Substitutions in a nanobody designed against 5-formyltetrahydrofolate cyclo-ligase

The target is a bacterial 5-formyltetrahydrofolate cyclo-ligase: MTTKAQIRRMIWDKLEREDIAAFPRPCHGRIPNFVGNREATMRLLELEEFQKARCVFCAPDHTLRAARDLVLAQGKVLAAATPHMKSFVELRGRVNTSIRGLIKHGRPLRTPVDLIVQGSVAVDLKGNRLGKGKGYGDREIAYLKERGLARPDVKVVTIVHDAQIVDDLSALMSEDDVPVDYILTPTRCISTSRLTDGKTD

The starting binder is a nanobody of 118 residues: QWQLVESGGGLVQAGGSLRLSCTASGFTGIVPFFGWYRQTAGNEREWVAFIVSSGTPRYADSVKGRFTISRDNAKNTVYLQMNSLKPEDTAVYYCATVLNFYQTELSWGQGTPVTVSS

The predicted pose of the binder on its target:
């Protein structure tokens, strides 16, 4: 596979063909939702960084709805961006975390973020991540860092189906692509090779 | 080629103060981020404080109210004023930065030792 667009198309087609994609369908053009999303999301409880986090940022994508709900259910502050980075908000308590809920209940984000949760179209075991092509995920992280709302070495978690793990994305990555440290699937909690060599890359 | 150069470490009695500094020598432009981290033997580096180019500071809970971070953008220098020092603050203190806000890899200084005696 030679381009980011070709890999995205291949993954979207595979998820629909194998009936792995979940609402909203078709998954084309989206960060996919998938069968087993709840099981994958619950693996956040296995991560020490999540256990210790007071504030967790989750992207607004539908596939991360369960992650946003889990953050609030654990008594943590939920940080999020509304679509197209129109605003950055924080939420507390047991409130609706749909896009409408983020807009309705969100207050301006002021609490520093301890952990970042992003969706992906594809990832590899080195921590390279491919989003849906708009770059909002990477720009959201850069915005948090620029505003002093996250450390540059903040850990990044992605939640995907096992079918979204590809062989090697390294040739397609640029300096503007923020890697991930953990991959959560319905069956696995994976520390990417960025973490397993004992040094921060 | 630029580098981070820390200074100001030393020995101090509990309750005392120290002021650390770190300069990004040879760096072109304004450093986007300065962080202070500390490390004791056998442990991972622990975040202490950071400050972004706008001057917004953040602190770890263990140092809030005792430590103050500040920066001088014209000199690309960050300072850590450490007051009410405790033996638990004994560590090697490292200055850290990134080249841009997409980067997650920190660039480190050589470290400056701080010892707080009982």
């Amino acid at each position: 596979m030679t381009t980011k667009a070709q890999i995205r198309r291949m993954i979207w087609d595979k998820l629909e063909r194998e009936d792995i994609a979940a609402f909203p369908r078709p998954c084309h053009g989206r960060i996919p939702n998938f069968v087993g999303n709840r099981e994958a999301t619950m693996r956040l409880l296995e991560l020490e960084e999540f256990q210790k986090a007071r504030c967790v940022f989750c992207a607004p994508d539908h596939t991360l709805r369960a992650a946003r709900d889990l953050v609030l259910a654990q008594g943590k502050v939920l940080a999020a961006a509304t679509p197209h980075m129109k605003s950055f908000v924080e939420l507390r308590g047991r409130v609706n975390t749909s896009i409408r809920g983020l807009i309705k209940h969100g207050r301006p984000l002021r609490t520093p973020v301890d952990l970042i949760v992003q969706g992906s179209v594809a990832v590899d075991l080195k921590g390279n991540r491919l989003g849906k092509g708009k770059g909002y995920g990477d720009r959201e992280i850069a915005y948090l860092k620029e505003r002093g709302l996250a450390r540059p070495d903040v850990k990044v978690v992605t939640i995907v189906h096992d079918a979204q793990i590809v062989d090697d994305l390294s040739a397609l990555m640029s300096e503007d692509d923020v890697p991930v440290d953990y991959i959560l699937t319905p069956t696995r909690c994976i520390s990417t090779s960025r973490l397993t060599d004992g040094k921060t890359d | 080629q630029w580098q981070l150069v820390e200074s100001g470490g030393g020995l101090v009695q509990a309750g005392g103060s120290l002021r650390l500094s770190c300069t990004a020598s040879g760096f072109t432009g304004i450093v986007p981020f300065f962080g202070w981290y500390r490390q004791t033997a056998g442990n991972e580096r622990e975040w202490v404080a950071f400050i972004v180019s706008s001057g917004t500071p953040r602190y770890a809970d263990s140092v809030k109210g005792r430590f103050t971070i500040s920066r001088d953008n014209a000199k690309n220098t960050v300072y850590l004023q450490m007051n009410s020092l405790k033996p638990e603050d004994t560590a090697v203190y490292y200055c850290a930065t990134v080249l841009n806000f997409y980067q997650t890899e920190l660039s480190w200084g050589q470290g400056t030792p701080v010892t707080v005696s009982s």

Residues are numbered sequentially along each chain, without an antibody numbering scheme. All structures and binding effects described here are computed, and none is measured.

The site spans a helical stretch of the target, including D138, R139, A142, K145 and E146, and the following loop from G148 to D153. The starting binder meets the helix with F101 and Y102 of CDR3. It covers the loop with F33 of CDR1, F50, V52 and R58 of CDR2, V98 and L106 of CDR3, and framework residues Y37 and W47. Each design is compared with its parent, the best design up to that point.

What happens to affinity for the target when V52K/T104H is introduced into the binder? Predicted affinity falls sharply. In the parent, V52 rests against target G148, and T104 forms a hydrogen bond with target R194. The variant cannot be placed reliably on the target, so its contacts are unknown. Both substitutions put larger side chains where compact ones sit, which may crowd the interface, but their effects cannot be separated. The starting design remains the parent.

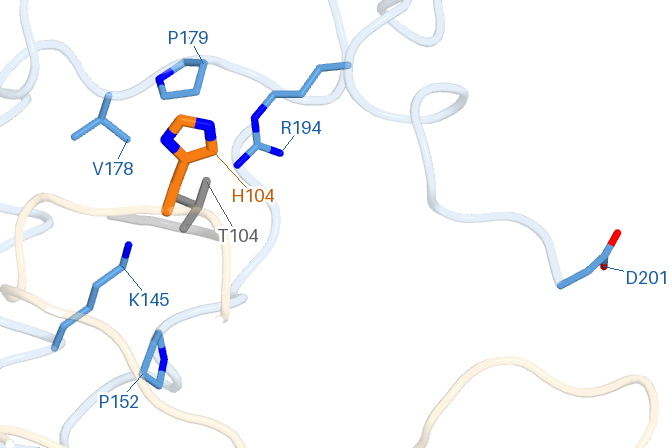
Binder substitution T104H, with the old side chain in gray, the new one in orange, and target residues including K145, P179 and R194 in blue. These views use one predicted model apiece and draw its polar contacts as dashes; the description keeps to bonds found in a majority of the models.

Judge the F101W/E105Y variant: does binding to the target drop? No, it is predicted to climb. Binder W101 lies against target A142, K145 and E146, as the phenylalanine does, and its larger ring may cover that helical face more fully. Binder E105 sits close to the like charge of target D201, whereas Y105 keeps the contact without the charge. Binder Y102 also gains a contact with target V178. Better packing, reduced repulsion or both could account for the gain, and both substitutions are carried forward.

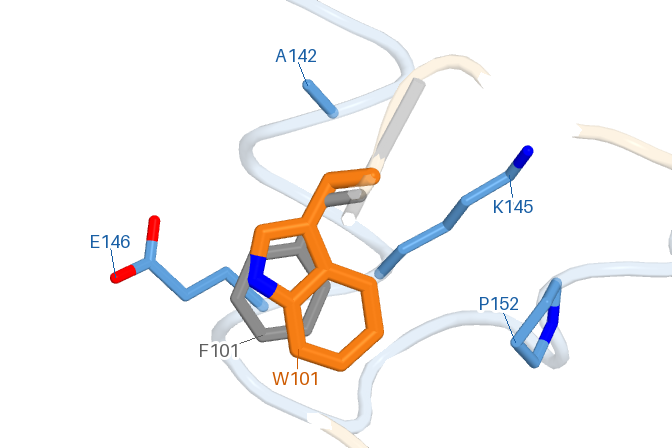
Binder substitution F101W beside target A142, K145, E146 and P152.

Does the F50P/Y102F variant hold less affinity than the parent, or more? It is predicted to hold far less. The parent's F50 lies across target G148, A150 and R151, while its Y102 touches target D138, R139, A142, D176 and V178. No dependable arrangement emerges for the variant. Proline removes an aromatic surface and may distort the binder's strand, and phenylalanine removes a hydroxyl from polar surroundings. Either could matter, and neither is kept.

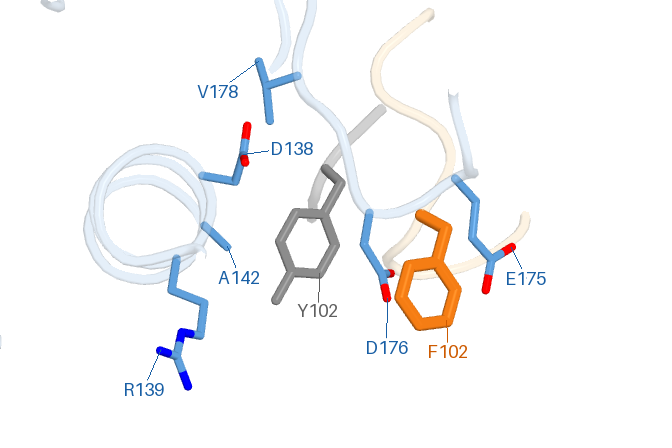
Binder substitution Y102F, laid onto the parent's pose, among target D138, R139, A142, D176 and V178.

How does W101K affect this binder compared with the parent? The variant is predicted to underperform it by a wide margin. Tryptophan spreads over target A142, K145 and E146, but with lysine the model finds no convincing complex. Because this substitution comes alone, the loss belongs to position 101. The site seems to need a broad, flat side chain, and a possible charge pairing with target E146 is apparently no replacement, perhaps because target K145 is also close. W101 stays.

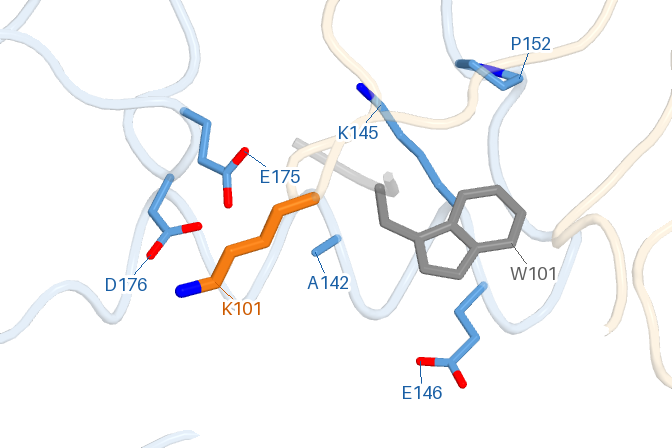
Binder substitution W101K, laid onto the parent's pose, near target A142, K145 and E146.

What becomes of affinity when the binder takes on F33Y/R58N? Computed affinity falls. Binder Y33 still touches target P152, and N58 preserves both arginine's contact with target P112 and its hydrogen bond to the backbone of target G148. The contacts therefore do not explain the loss. The added hydroxyl at 33 or the shorter, uncharged side chain at 58 could be responsible. The parent is unchanged.

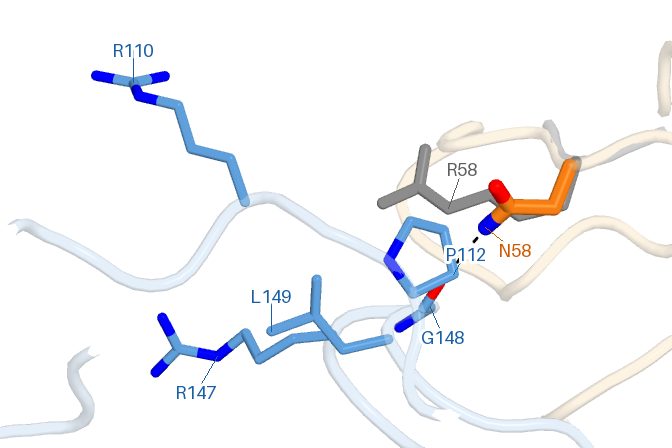
Binder substitution R58N with target R110, P112, R147, G148 and L149.

Consider V52T/T104M: does binding drop or climb? It drops steeply in the prediction. The parent uses V52 against target G148 and T104 to hydrogen bond with target R194, while the variant has no trustworthy placement. Threonine is about the size of valine but more polar, and methionine is longer than threonine and lacks its hydroxyl. Either change might upset the fit, and both are discarded.

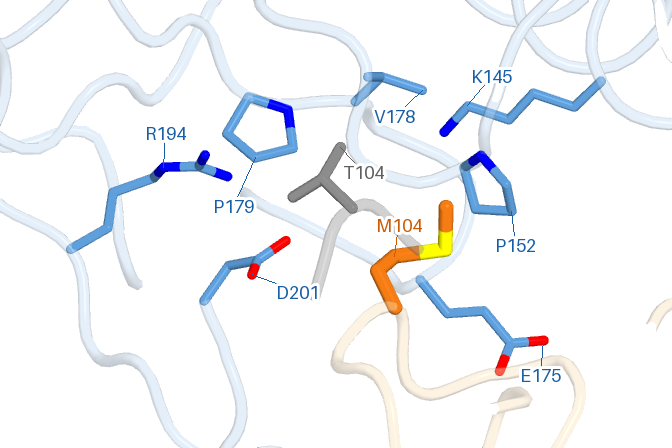
Binder substitution T104M, laid onto the parent's pose, near target K145, V178, P179 and R194.

Does F50H/Y102F retain less affinity for the target than the parent? Yes, it is expected to retain less. Binder H50 touches target G148 and hydrogen bonds to its backbone, but gives up phenylalanine's contacts with target A150 and R151. Binder F102 lies against target E175 and D176, having left D138, R139, A142 and V178.

Elsewhere, binder Y37 loses its packing against target D153, binder R58 leaves target P112, and the backbone of binder Q103 loses its hydrogen bond to target K145. This suggests a general loosening that the new hydrogen bond does not offset. The tyrosine hydroxyl may help seat CDR3 against the helix, though F50H could also cause the shift. The parent stands.

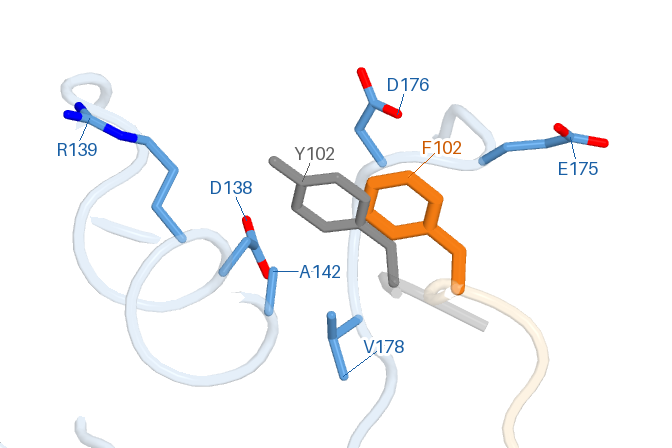
Binder substitution Y102F with target D138, R139, A142, E175, D176 and V178.

How does F50L/V52S measure up against the parent? It is predicted to perform far worse. Binder F50 and V52 both meet the target loop at G148, with F50 extending to target A150 and R151. The variant's position on the target is too uncertain to assign contacts. Both replacements are smaller, so together they may leave too little nonpolar surface against the loop. Neither is carried forward.

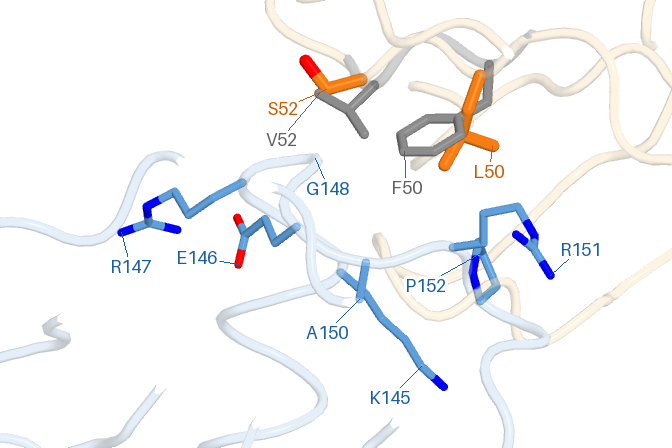
Binder substitutions F50L/V52S, laid onto the parent's pose, beside target G148, A150 and R151.

What happens to affinity when T104S is introduced? Predicted affinity rises. Serine keeps the hydrogen bond to target R194 and adds a contact with target P179, although binder F50 loses touch with target A150. The substitution removes only a methyl group, which may let the residue settle closer to the target while keeping its hydroxyl. S104 becomes part of the parent.

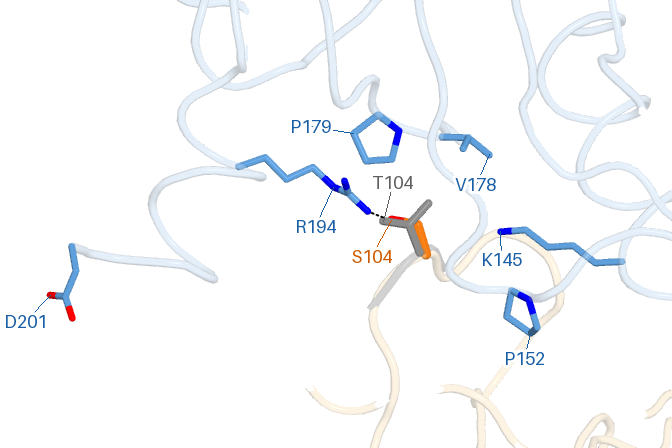
Binder substitution T104S near target K145, V178, P179 and R194.

Judge R58N/Q103S: does binding to the target drop? Yes, modelled binding drops. Like arginine, binder N58 touches target P112 and hydrogen bonds to the backbone of target G148. Like glutamine, binder S103 hydrogen bonds through its own backbone to target K145. These preserved contacts offer no explanation, and this pair alone cannot show which substitution is costly. The parent keeps R58 and Q103.

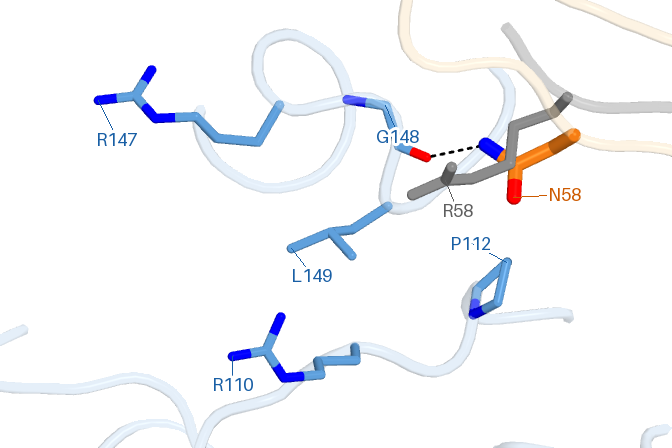
Binder substitution R58N beside target P112, R147 and G148.

Does V52H/W101Y hold more affinity than the parent, or less? It holds much less, according to the prediction. In this parent, V52 only grazes target K145, E146 and G148, while W101 lies against target A142, K145 and E146. The variant yields no reliable complex. Histidine may be too bulky at 52, or tyrosine may cover the helix less well than tryptophan. Since the starting design docks with phenylalanine at 101, a smaller ring alone seems an incomplete explanation. Both substitutions are dropped.

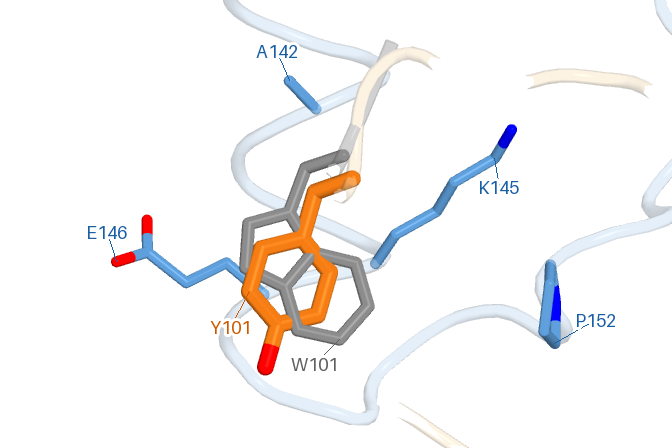
Binder substitution W101Y with target A142, K145, E146 and P152.

How does Q103S by itself compare with the parent? It is expected to underperform. The backbone hydrogen bond to target K145 survives, and binder F50 even regains its contact with target A150, so the contacts do not account for the result. Glutamine may help maintain the shape of CDR3. This also means that the loss with R58N/Q103S need not come from R58N. Q103 is retained.

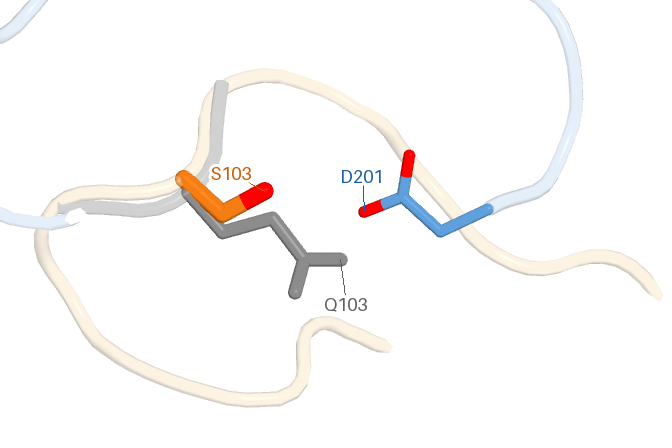
Binder substitution Q103S with target D201.

What happens to affinity when L99R/Y105E enters the binder? Computed affinity rises. Neither leucine nor arginine at 99 has a stable contact with the target. Binder Y105 by now only brushes target R194, and the restored glutamate has no lasting contact, so its earlier close approach to target D201 is not seen again. The new interaction is a hydrogen bond between binder S104 and target K145. The benefit may thus be indirect, through the conformation of CDR3, and cannot be assigned to either substitution. Both pass into the parent.

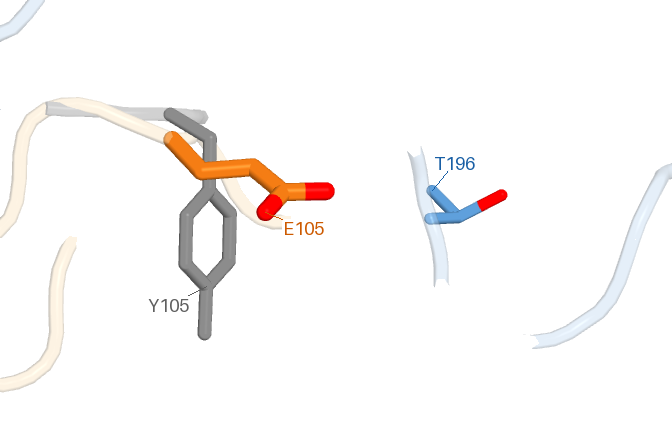
Binder substitution Y105E with target T196.

Consider R58K/Y102Q: does binding climb or drop? It is predicted to drop sharply. Binder K58 still touches target P112 but lacks arginine's hydrogen bond to the backbone of target G148. Binder Q102 merely skims target E175 and D176, in place of tyrosine's broad contact with D138, R139, A142, D176 and V178.

Binder W101 also loses target A142, and binder Q103 and S104 lose their hydrogen bonds to target K145. New packing of binder Y37, V52 and D61 against target R151, G148 and R54, respectively, does not compensate. The pattern suggests that CDR3 pulls away from the helix, though both substitutions may contribute. Neither is adopted.

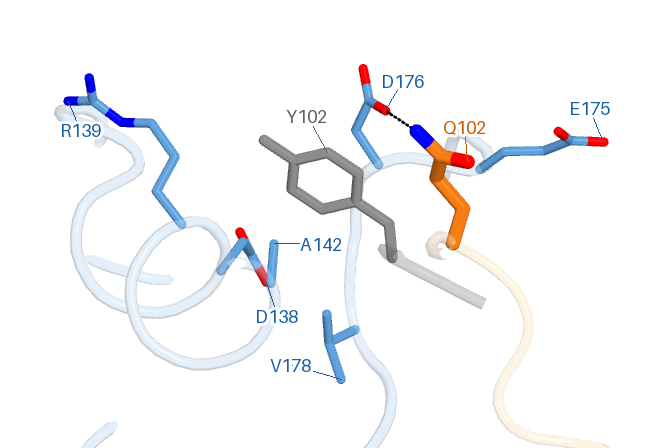
Binder substitution Y102Q among target D138, R139, A142, E175, D176 and V178.

Does R58F/Y102F retain less affinity than the parent? Yes, it is predicted to retain far less. The parent's R58 links target P112 and G148, and its Y102 reaches from the target helix to D176 and V178. No credible placement is found for the variant. Both new side chains lack the hydrogen bonding groups of the old ones, a plausible cost at either position. The parent is kept.

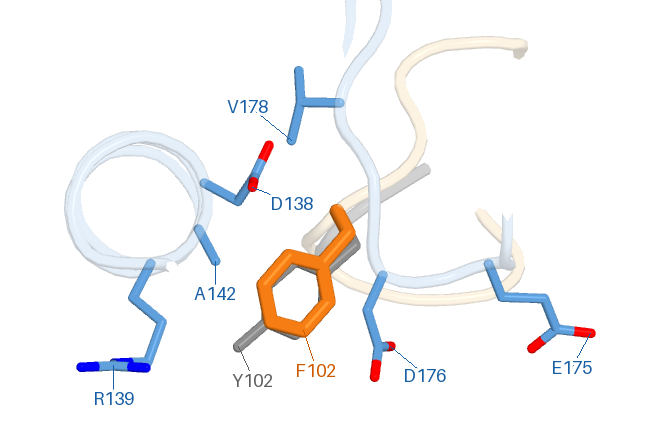
Binder substitution Y102F beside target D138, R139, A142, D176 and V178.

The best design overall is L99R/F101W/T104S, with position 105 back at its original glutamate. It has a confidently modelled interface and is predicted to bind far better than the starting design.

Its sequence is: QWQLVESGGGLVQAGGSLRLSCTASGFTGIVPFFGWYRQTAGNEREWVAFIVSSGTPRYADSVKGRFTISRDNAKNTVYLQMNSLKPEDTAVYYCATVRNWYQSELSWGQGTPVTVSS

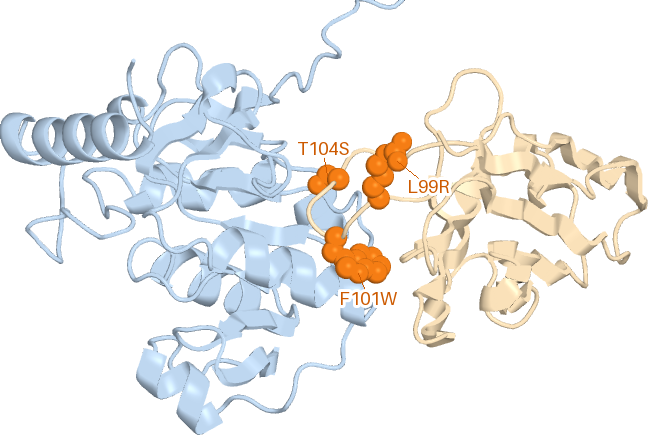
The whole final complex, with the target in pale blue, the binder in pale orange, and the side chains of L99R/F101W/T104S as orange spheres.

What does this target want from a binder? At the target helix, the predictions favor aromatic side chains in CDR3: tryptophan at 101 over target A142, K145 and E146, and tyrosine at 102 reaching from target D138 and R139 to D176 and V178. They also favor glutamine over serine at binder 103, and a small hydroxyl side chain, serine, at 104. In the final model both positions hydrogen bond to target K145, with 103 using its backbone.

Along the target loop, the predictions favor keeping the original aromatic and nonpolar cover: binder F50 on target G148 and R151, binder W47 on target R151, binder F33 and V98 on target P152, and binder Y37 and L106 on target D153. Polar links come from binder Y37 to target D153, binder R58 to the backbone of target G148, and a salt bridge from binder D61 to target R54. Of these binder positions, only 33, 50 and 58 are varied, so the case for the others rests on contacts alone.

The predictions argue most directly against W101K and Q103S, each tested alone. They also disfavor every design that replaces binder F33, F50, V52, R58 or Y102, although those substitutions always come in pairs and their individual costs remain uncertain.